# Design review of a nanobody against a DUF4325 domain-containing protein

The starting design was a 123-residue nanobody with no reliable placement on its target, a DUF4325 domain-containing protein. All structures and binding outcomes here came from computer prediction, and none was measured.

Target sequence: MQDLKIKEIVGDKCTGYNEGKRLFTILDSFLSKGISANVDMDGVVFASSSFFNAAFGELVLKYDIPFLRERLKFDKLSNKDKFLLSKSISLAKKVKEESTSDFSKATPASI

Starting nanobody: QVQLVESGGGLVQAGGSLRLSCAASGFTFSSNAMGWYRQAPGKEREFVAAIGSYGTNTYYADSVKGRFTISRDNAKNTVYLQMNSLKPEDTAVYYCAVMLPSPYDRGSKKMYWGQGTQVTVSS

Predicted starting complex, target first:
């Protein structure tokens, strides 16, 4: 289990996509090898929806939920952070399903 | 400029196999789902299979489930369709496809197609 202190990795204000992408890259490096990770949000003052989508939403696109639930743990999430994380997971699940099912519903454009 | 180039089609006897390839360029391949469609003579173009950007989720038309397998190699910007247990009904032009945000209609998606590759299954 790798313990990741987010403040030390991306700073106390996780304002955007780039911070989320950096965290995704680190988490993916462990998860792709089957190594578990703990995400410690202690000292993080602000985290945006873009941060959560780029870090954790993207993991849902790549990995199955049971795999992530077993190997990805969280610590020191505020109530706001829990809400944003939940929304990112829900959105990514919908996007993942729609990214393939939408092809069956598409109609070729007529000219 | 989006480019999709299919290859690997040909003539095969019923029960045989073919593997189609689609080389993609002009967009971020690893960020986008890809699909295969087909069009038989005198029929509407129909969905065959789709695969998500990481290759971990797939979706198939009922008529091909269990016989066809879609896959991708993001390092080669290539999507594949392995077609097994081919039937004469599978005879069609096969098209690679991607849905991307429309540059002309905000909030909508546009389907981009390759030129297609002919698959002919003889009885």
């Amino acid at each position: 289990m790798q313990d990741l202190k987010i403040k030390e990795i991306v700073g106390d204000k996780c304002t955007g996509y780039n911070e989320g992408k950096r965290l995704f890259t680190i988490l993916d490096s462990f998860l792709s090898k089957g190594i578990s990770a703990n995400v410690d949000m202690d000292g993080v003052v602000f985290a945006s929806s873009s941060f959560f989508n780029a870090a954790f939403g993207e993991l849902v696109l790549k990995y199955d939920i049971p795999f992530l639930r077993e190997r990805l743990k969280f610590d020191k999430l505020s109530n706001k952070d829990k809400f944003l994380l939940s929304k990112s997971i829900s959105l990514a699940k919908k996007v993942k399903e729609e990214s393939t099912s939408d092809f069956s519903k598409a109609t070729p454009a007529s000219i | 400029q989006v480019q999709l180039v299919e290859s690997g089609g040909g003539l095969v006897q019923a029960g045989g196999s073919l593997r189609l390839s689609c080389a993609a360029s002009g967009f971020t391949f690893s960020s986008n789902a890809m699909g295969w469609y087909r069009q038989a003579p005198g029929k509407e173009r129909e969905f065959v299979a789709a695969i998500g950007s990481y290759g971990t989720n797939t979706y198939y038309a009922d008529s091909v489930k269990g016989r066809f397998t879609i896959s991708r190699d993001n390092a080669k910007n290539t999507v594949y369709l392995q077609m097994n247990s081919l039937k004469p009904e599978d005879t069609a032009v096969y098209y690679c496809a991607v849905m991307l945000p429309s540059p002309y209609d905000r909030g909508s998606k546009k389907m981009y197609w390759g030129q297609g590759t002919q698959v002919t299954v003889s009885s």

Residues are numbered sequentially along each chain, without an antibody numbering scheme. At each step a script mutated the incumbent, the best design so far. Residues belong to the binder unless identified as the target's.

Step 1. The mutations were Gly35→Glu in CDR1, with Ala50→Gly and Tyr54→Ile in CDR2, none at a position with established contacts. The predicted effect on the binder's hold was a loosening, and the starting design stayed. The variant also lacked a reliable placement, so contacts offered no explanation.

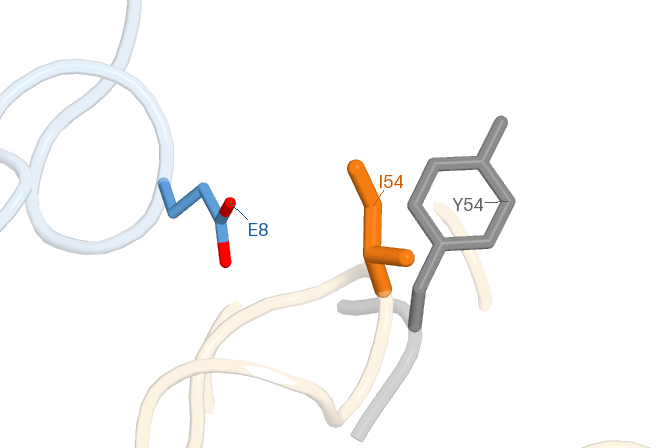
Tyr54→Ile near target Glu8, the old binder overlaid on the new pose, with the old side chain gray, the new one orange and target residues blue. Here and below, any dashes link polar atoms that lie close in one sampled model; the text goes by what most predictions agree on, which may be fewer bonds.

Step 2. Gly52→Ser in CDR2 came with Asp105→Gly in CDR3, again with no known contacts to lose. Due to this pair, the predicted interaction was greatly reinforced, and the variant became the incumbent. It now had a defined position, with Ser52 grazing target Lys96, Ser99 and Thr100, while Gly105 made no lasting contact. Serine may have steadied CDR2, or losing the aspartate may have relaxed CDR3; their contributions could not be separated.

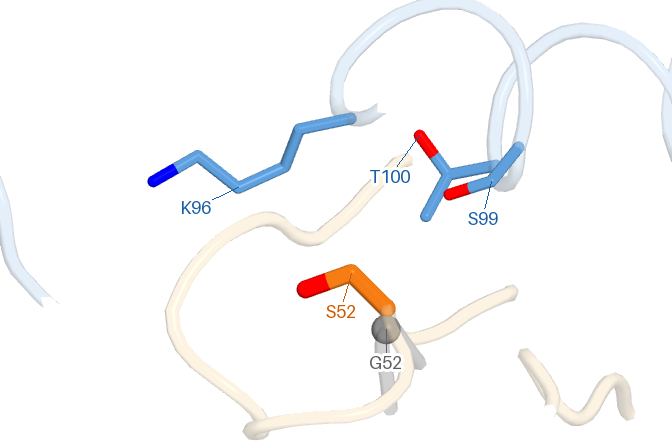
Gly52→Ser beside target Lys96, Ser99 and Thr100.

Step 3. Tyr54→Arg, Tyr59→Phe and Met99→Thr came next. Tyr54 had hydrogen-bonded to target Glu58 and lain against target Glu58, Leu61 and Lys62. Tyr59, also in CDR2, had covered target Thr100, Ser101 and Ser104, and Met99 in CDR3 had met target Asp102 and Phe103. The set was worth a look because it severely impaired predicted binding. No dependable pose survived. Arginine could in principle pair with a glutamate but lacks tyrosine's ring, and threonine may have been too short to replace methionine.

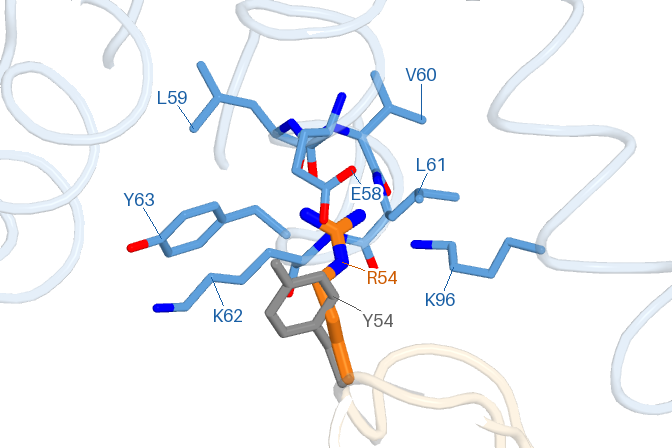
Tyr54→Arg, overlaid on the incumbent's pose, near target Glu58, Leu61 and Lys62.

Step 4. Ile51→His, Tyr54→Met and Asn57→Phe all fell in CDR2. Ile51 had brushed target Thr100, Tyr54 had held the target's Glu58 patch, and Asn57 had leaned on target Lys96 while hydrogen-bonding to target Thr100. The mutations rendered the binder far less sticky in the model. It could no longer be placed, plausibly because two hydrogen-bonding side chains had become nonpolar.

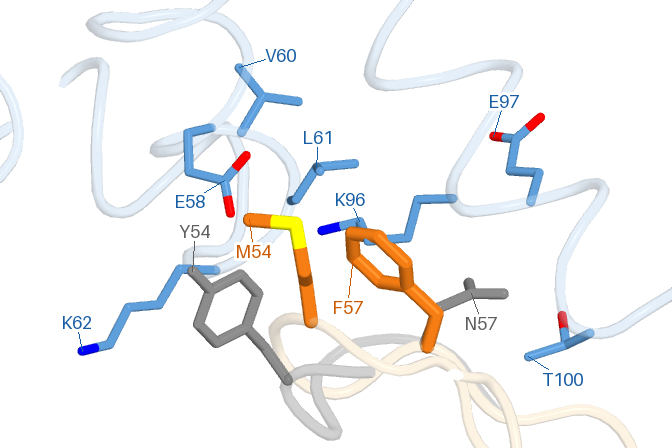
Asn57→Phe and Tyr54→Met, overlaid on the incumbent's pose, near target Glu58, Lys96 and Thr100.

Step 5. The change was Leu100→Ile with Pro101→Asp, at CDR3 positions without persistent target contact. The predicted hold was neither tighter nor looser, and the incumbent stayed. The new residues also kept clear of the target, which probably explained why even an added charge was tolerated.

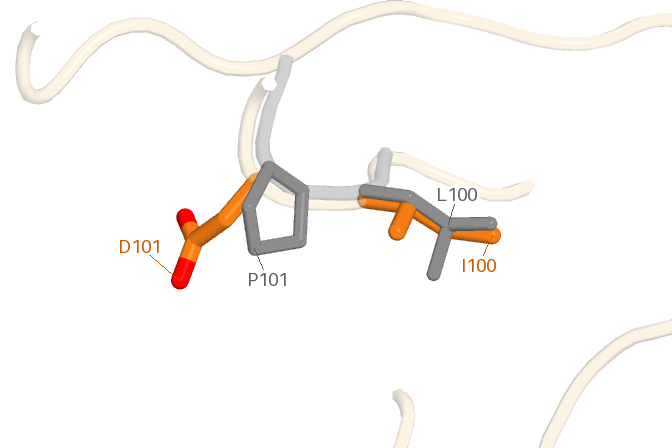
Leu100→Ile and Pro101→Asp, with no target residue near enough to draw.

Step 6. Ala33→Thr and Gly35→Phe in CDR1 accompanied Tyr54→Ala. Ala33 had rested on target Ser99, Gly35 had skimmed target Phe103, and Tyr54 had bonded to target Glu58. Due to these mutations, the modelled interaction was badly undermined. The pose became uncertain. Alanine removed both ring and hydroxyl, while the larger CDR1 residues may have crowded the target.

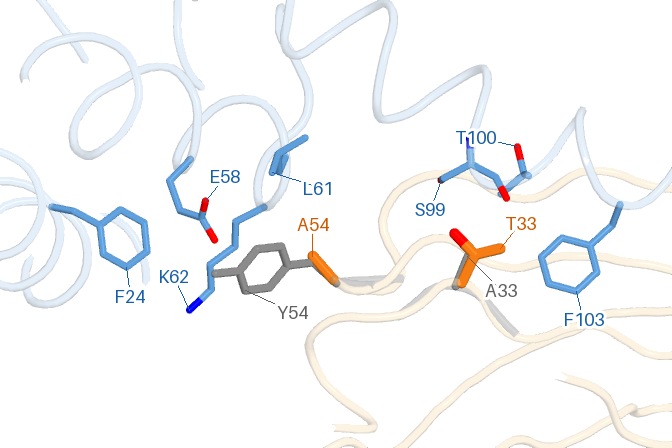
Tyr54→Ala and Ala33→Thr, overlaid on the incumbent's pose, near target Glu58, Leu61 and Ser99.

Step 7. The mutations were Gly35→Leu, Thr56→Tyr and Val98→Ala. Gly35 and CDR3's Val98 had lightly touched target Phe103. Thr56 in CDR2 had hydrogen-bonded to target Lys96 and the backbone of target Leu61, and pressed against target Lys62. The trio merited a look because it sharply weakened predicted binding. No clear placement remained. A compact threonine can bridge nearby polar groups, a spacing that tyrosine probably could not reproduce.

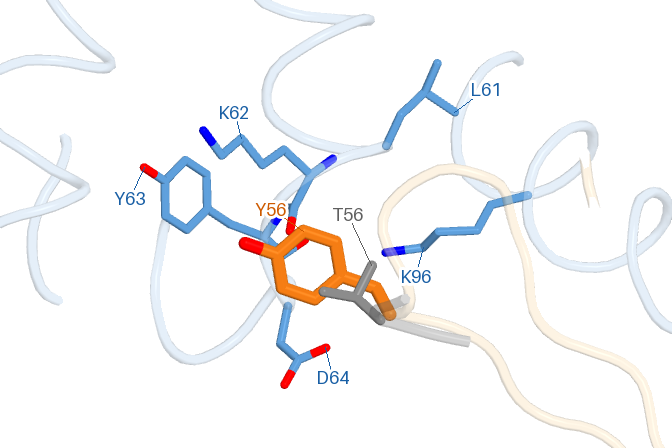
Thr56→Tyr, overlaid on the incumbent's pose, near target Leu61, Lys62 and Lys96.

Step 8. Thr56→Glu, Asn57→Lys and Met99→Leu replaced two hydrogen-bonding partners of the target's Leu61, Lys96 and Thr100, plus a neighbor of its Phe103. They left the binder much less sticky in the prediction. It lost its defined position. Glutamate might seem suited to the target's lysines, but fit may have mattered more than charge, and Lys57 would have brought like charge toward target Lys96.

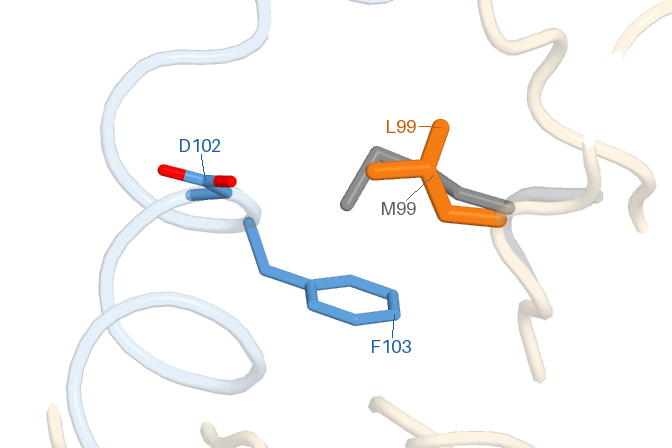
Met99→Leu, overlaid on the incumbent's pose, near target Asp102 and Phe103.

Step 9. The change was Leu100→Ile with Gly107→Ser, both in CDR3 and neither in regular contact with the target. The predicted hold became far looser. The model no longer settled on a pose, which the contacts did not explain. Ile100 had been tolerated in step 5, so it was not damaging in every setting.

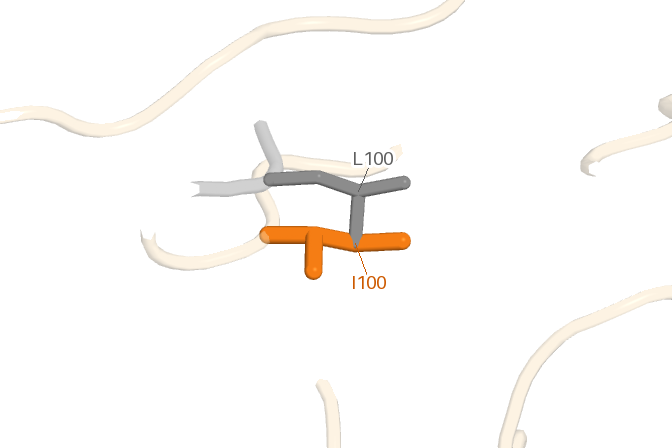
Leu100→Ile, with no target residue near enough to draw.

Step 10. Tyr104→Ser, Gly107→Ser and Ser108→Ala altered three CDR3 residues that had no stable target contact. Due to these mutations, the predicted interaction was reinforced, and all three were carried forward in the new incumbent. None of the replacements engaged the target, so the gain was presumably indirect, perhaps through loop shape. Ser107 had now appeared in both a loss and a gain, suggesting that its effect depended on its neighbors.

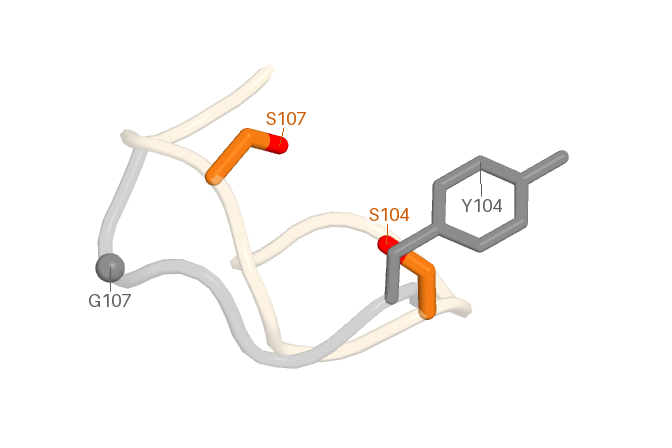
Tyr104→Ser and Gly107→Ser, with no target residue near enough to draw.

Step 11. Tyr54→Asn and Tyr59→Gly removed the rings lying against target Glu58, Leu61 and Lys62 and against target Thr100, Ser101 and Ser104. The pair was worth a look because it greatly impaired computed binding. No trustworthy pose emerged. Asparagine can donate a hydrogen bond but probably lacked the reach, and glycine offered no side chain to pack.

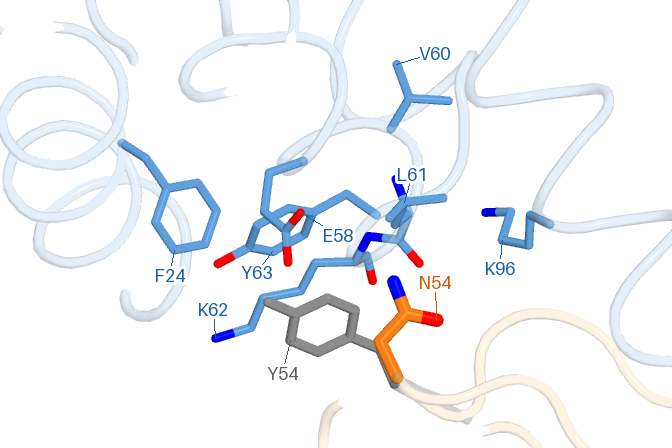
Tyr54→Asn, overlaid on the incumbent's pose, near target Glu58, Leu61 and Lys62.

Step 12. Ala33→Leu, Tyr54→Leu and Thr56→Asn changed the residues meeting target Ser99, Glu58 and Lys96, respectively. They rendered the modelled binder far less sticky. Its placement was unresolved. Leucine could not hydrogen-bond to target Glu58 and may have been too bulky at position 33, while asparagine kept threonine's polarity without its shape.

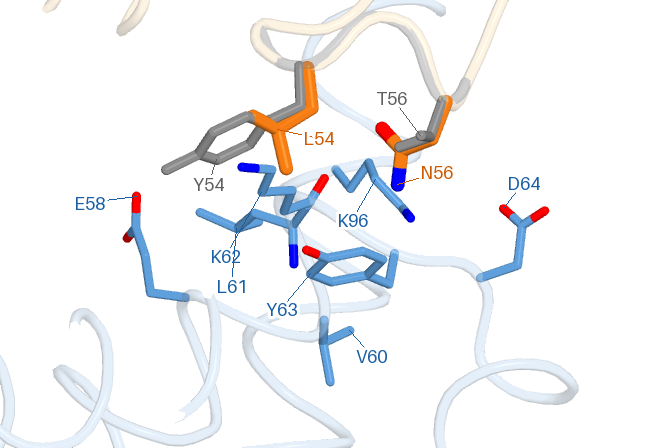
Tyr54→Leu and Thr56→Asn, overlaid on the incumbent's pose, near target Glu58, Leu61, Lys62 and Lys96.

Step 13. The change was Ala33→Ser, Gly35→Ser and Tyr54→Phe, at positions facing target Ser99, Phe103 and Glu58, respectively. The expected hold was much looser. Even these modest mutations left no reliable pose. Phenylalanine kept the ring, which hinted that the tyrosine hydroxyl mattered, although either serine could have been responsible.

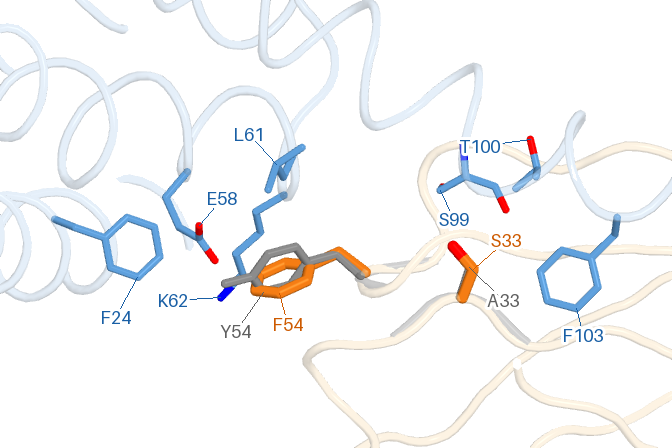
Tyr54→Phe and Ala33→Ser, overlaid on the incumbent's pose, near target Glu58, Ser99 and Phe103.

Step 14. Ala33→His, Tyr54→Phe and Val98→Pro replaced residues touching target Ser99, Glu58 and, faintly, Phe103. Due to this set, the predicted interaction was severely undermined. The binder had no settled position. The missing hydroxyl was again a suspect, but histidine added bulk and proline may have distorted the base of CDR3.

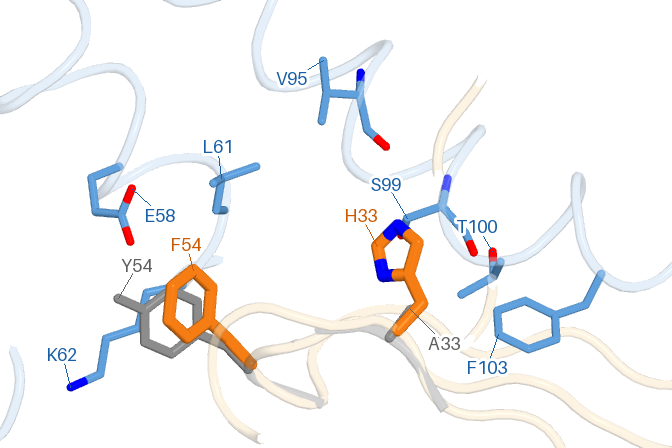
Tyr54→Phe and Ala33→His, overlaid on the incumbent's pose, near target Glu58, Ser99 and Phe103.

Step 15. Ser52→Arg and Tyr54→Lys replaced the serine grazing target Lys96, Ser99 and Thr100 and the tyrosine bonded to target Glu58. The pair deserved a look because it cut predicted binding steeply. No credible placement was found. Two long cations near target Lys62 and Lys96 may have brought crowding and repulsion that outweighed any attraction to target Glu58.

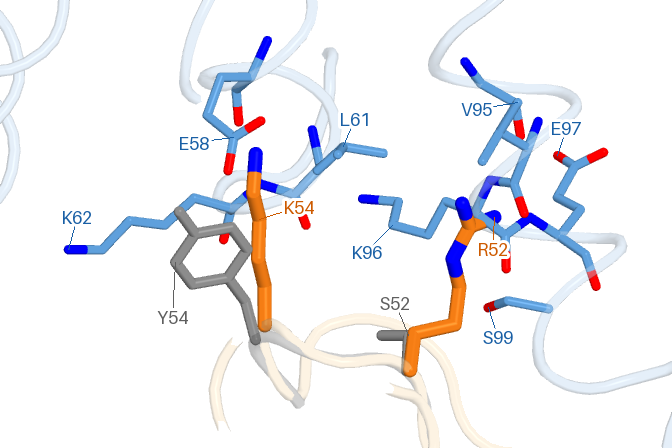
Ser52→Arg and Tyr54→Lys, overlaid on the incumbent's pose, near target Glu58, Lys62 and Lys96.

Step 16. Ser52→Thr, Tyr54→His and Thr56→Asp altered the CDR2 face lying across target Glu58, Leu61, Lys62 and Lys96. They made the binder far less sticky in the model. Its pose was again indeterminate. All three replacements were polar, so polarity alone seemed insufficient: histidine is shorter than tyrosine, and aspartate cannot ordinarily donate a hydrogen bond as threonine does.

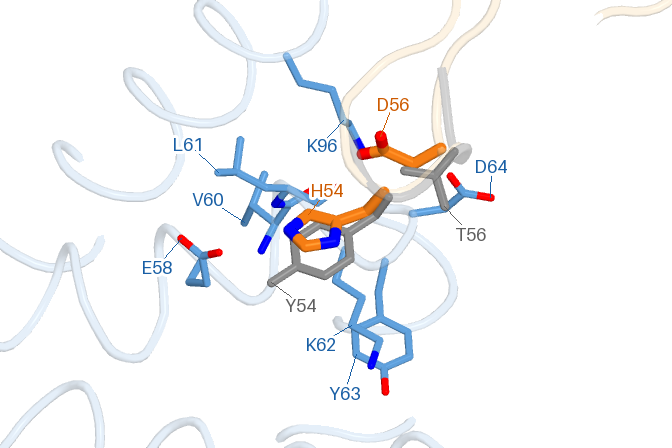
Tyr54→His and Thr56→Asp, overlaid on the incumbent's pose, near target Glu58, Leu61, Lys62 and Lys96.

Step 17. The change was Tyr59→Ile with Met99→Leu. Tyr59 had covered target Thr100, Ser101 and Ser104, and Met99 had lain against target Asp102 and Phe103. The predicted hold was about as tight as before, and the incumbent stayed. Ile59 retained only target Thr100, while Leu99 kept both partners. Medium-sized hydrophobic residues apparently sufficed here, which pointed to the mutations at 56 and 57 as the likelier trouble in step 8.

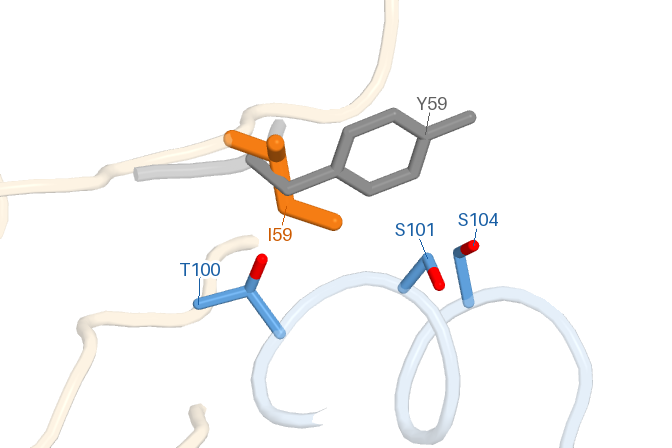
Tyr59→Ile beside target Thr100, Ser101 and Ser104.

Step 18. Thr56→Tyr and Met99→Trp replaced the threonine bridging target Leu61 and Lys96 and the methionine against target Asp102 and Phe103. Due to this pair, the computed interaction was heavily undermined. No firm pose remained. Either large ring could have overfilled its site, and Tyr56 had also featured in the loss at step 7.

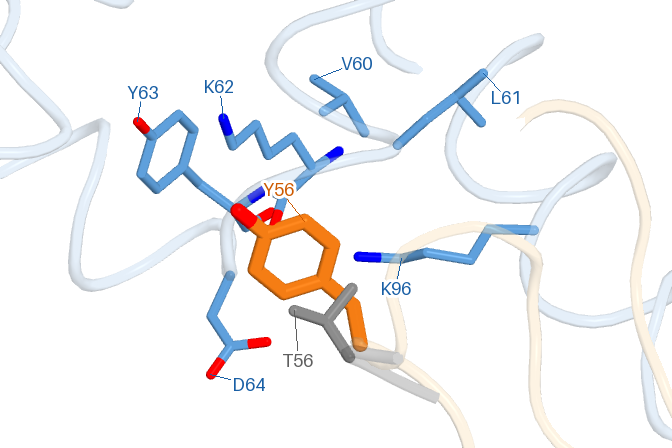
Thr56→Tyr, overlaid on the incumbent's pose, near target Leu61, Lys62 and Lys96.

The best design was the incumbent from step 10, carrying Gly52→Ser, Tyr104→Ser, Asp105→Gly, Gly107→Ser and Ser108→Ala. Its predicted binding was far better than the starting design's, and its interface was modelled with confidence.

Final nanobody: QVQLVESGGGLVQAGGSLRLSCAASGFTFSSNAMGWYRQAPGKEREFVAAISSYGTNTYYADSVKGRFTISRDNAKNTVYLQMNSLKPEDTAVYYCAVMLPSPSGRSAKKMYWGQGTQVTVSS

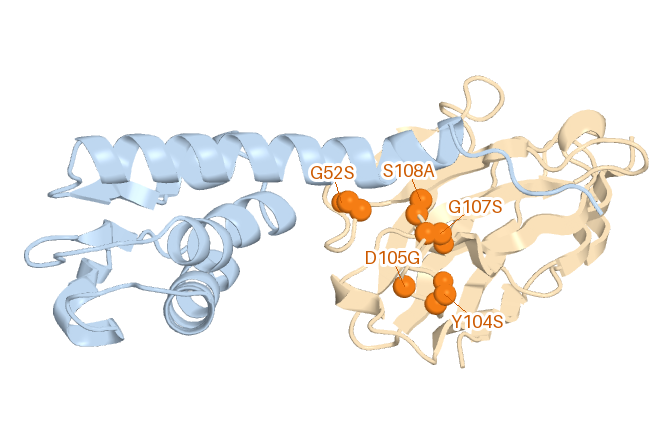
The whole final complex, with the target pale blue, the binder pale orange and side chains that differ from the start as orange spheres.

Against this target, the predictions favored a CDR2 that combined packing with well-placed hydrogen bonds: Tyr54 to target Glu58, Thr56 to target Lys96 and the backbone of target Leu61, and Asn57 to target Thr100. Every variant of an incumbent with a defined pose that replaced one of these three fared far worse, although none was mutated alone.

Target Phe103 was the other focus, surrounded by Ala50, Met99 and the framework residues Tyr37 and Phe47, with Tyr37 also hydrogen-bonding to its backbone. Tyr37, Arg45 and Trp113 lay against target Pro108. These framework contacts were never varied.

The predictions favored small residues at 33, 35 and 52, tyrosine or isoleucine at 59, and methionine or leucine at 99. They argued against adding bulk at the small positions or trading CDR2's neutral hydrogen-bonding residues for charged or nonpolar ones. Both gains included mutations in the non-contacting part of CDR3, but so did one large loss, so that loop is best judged in whole combinations.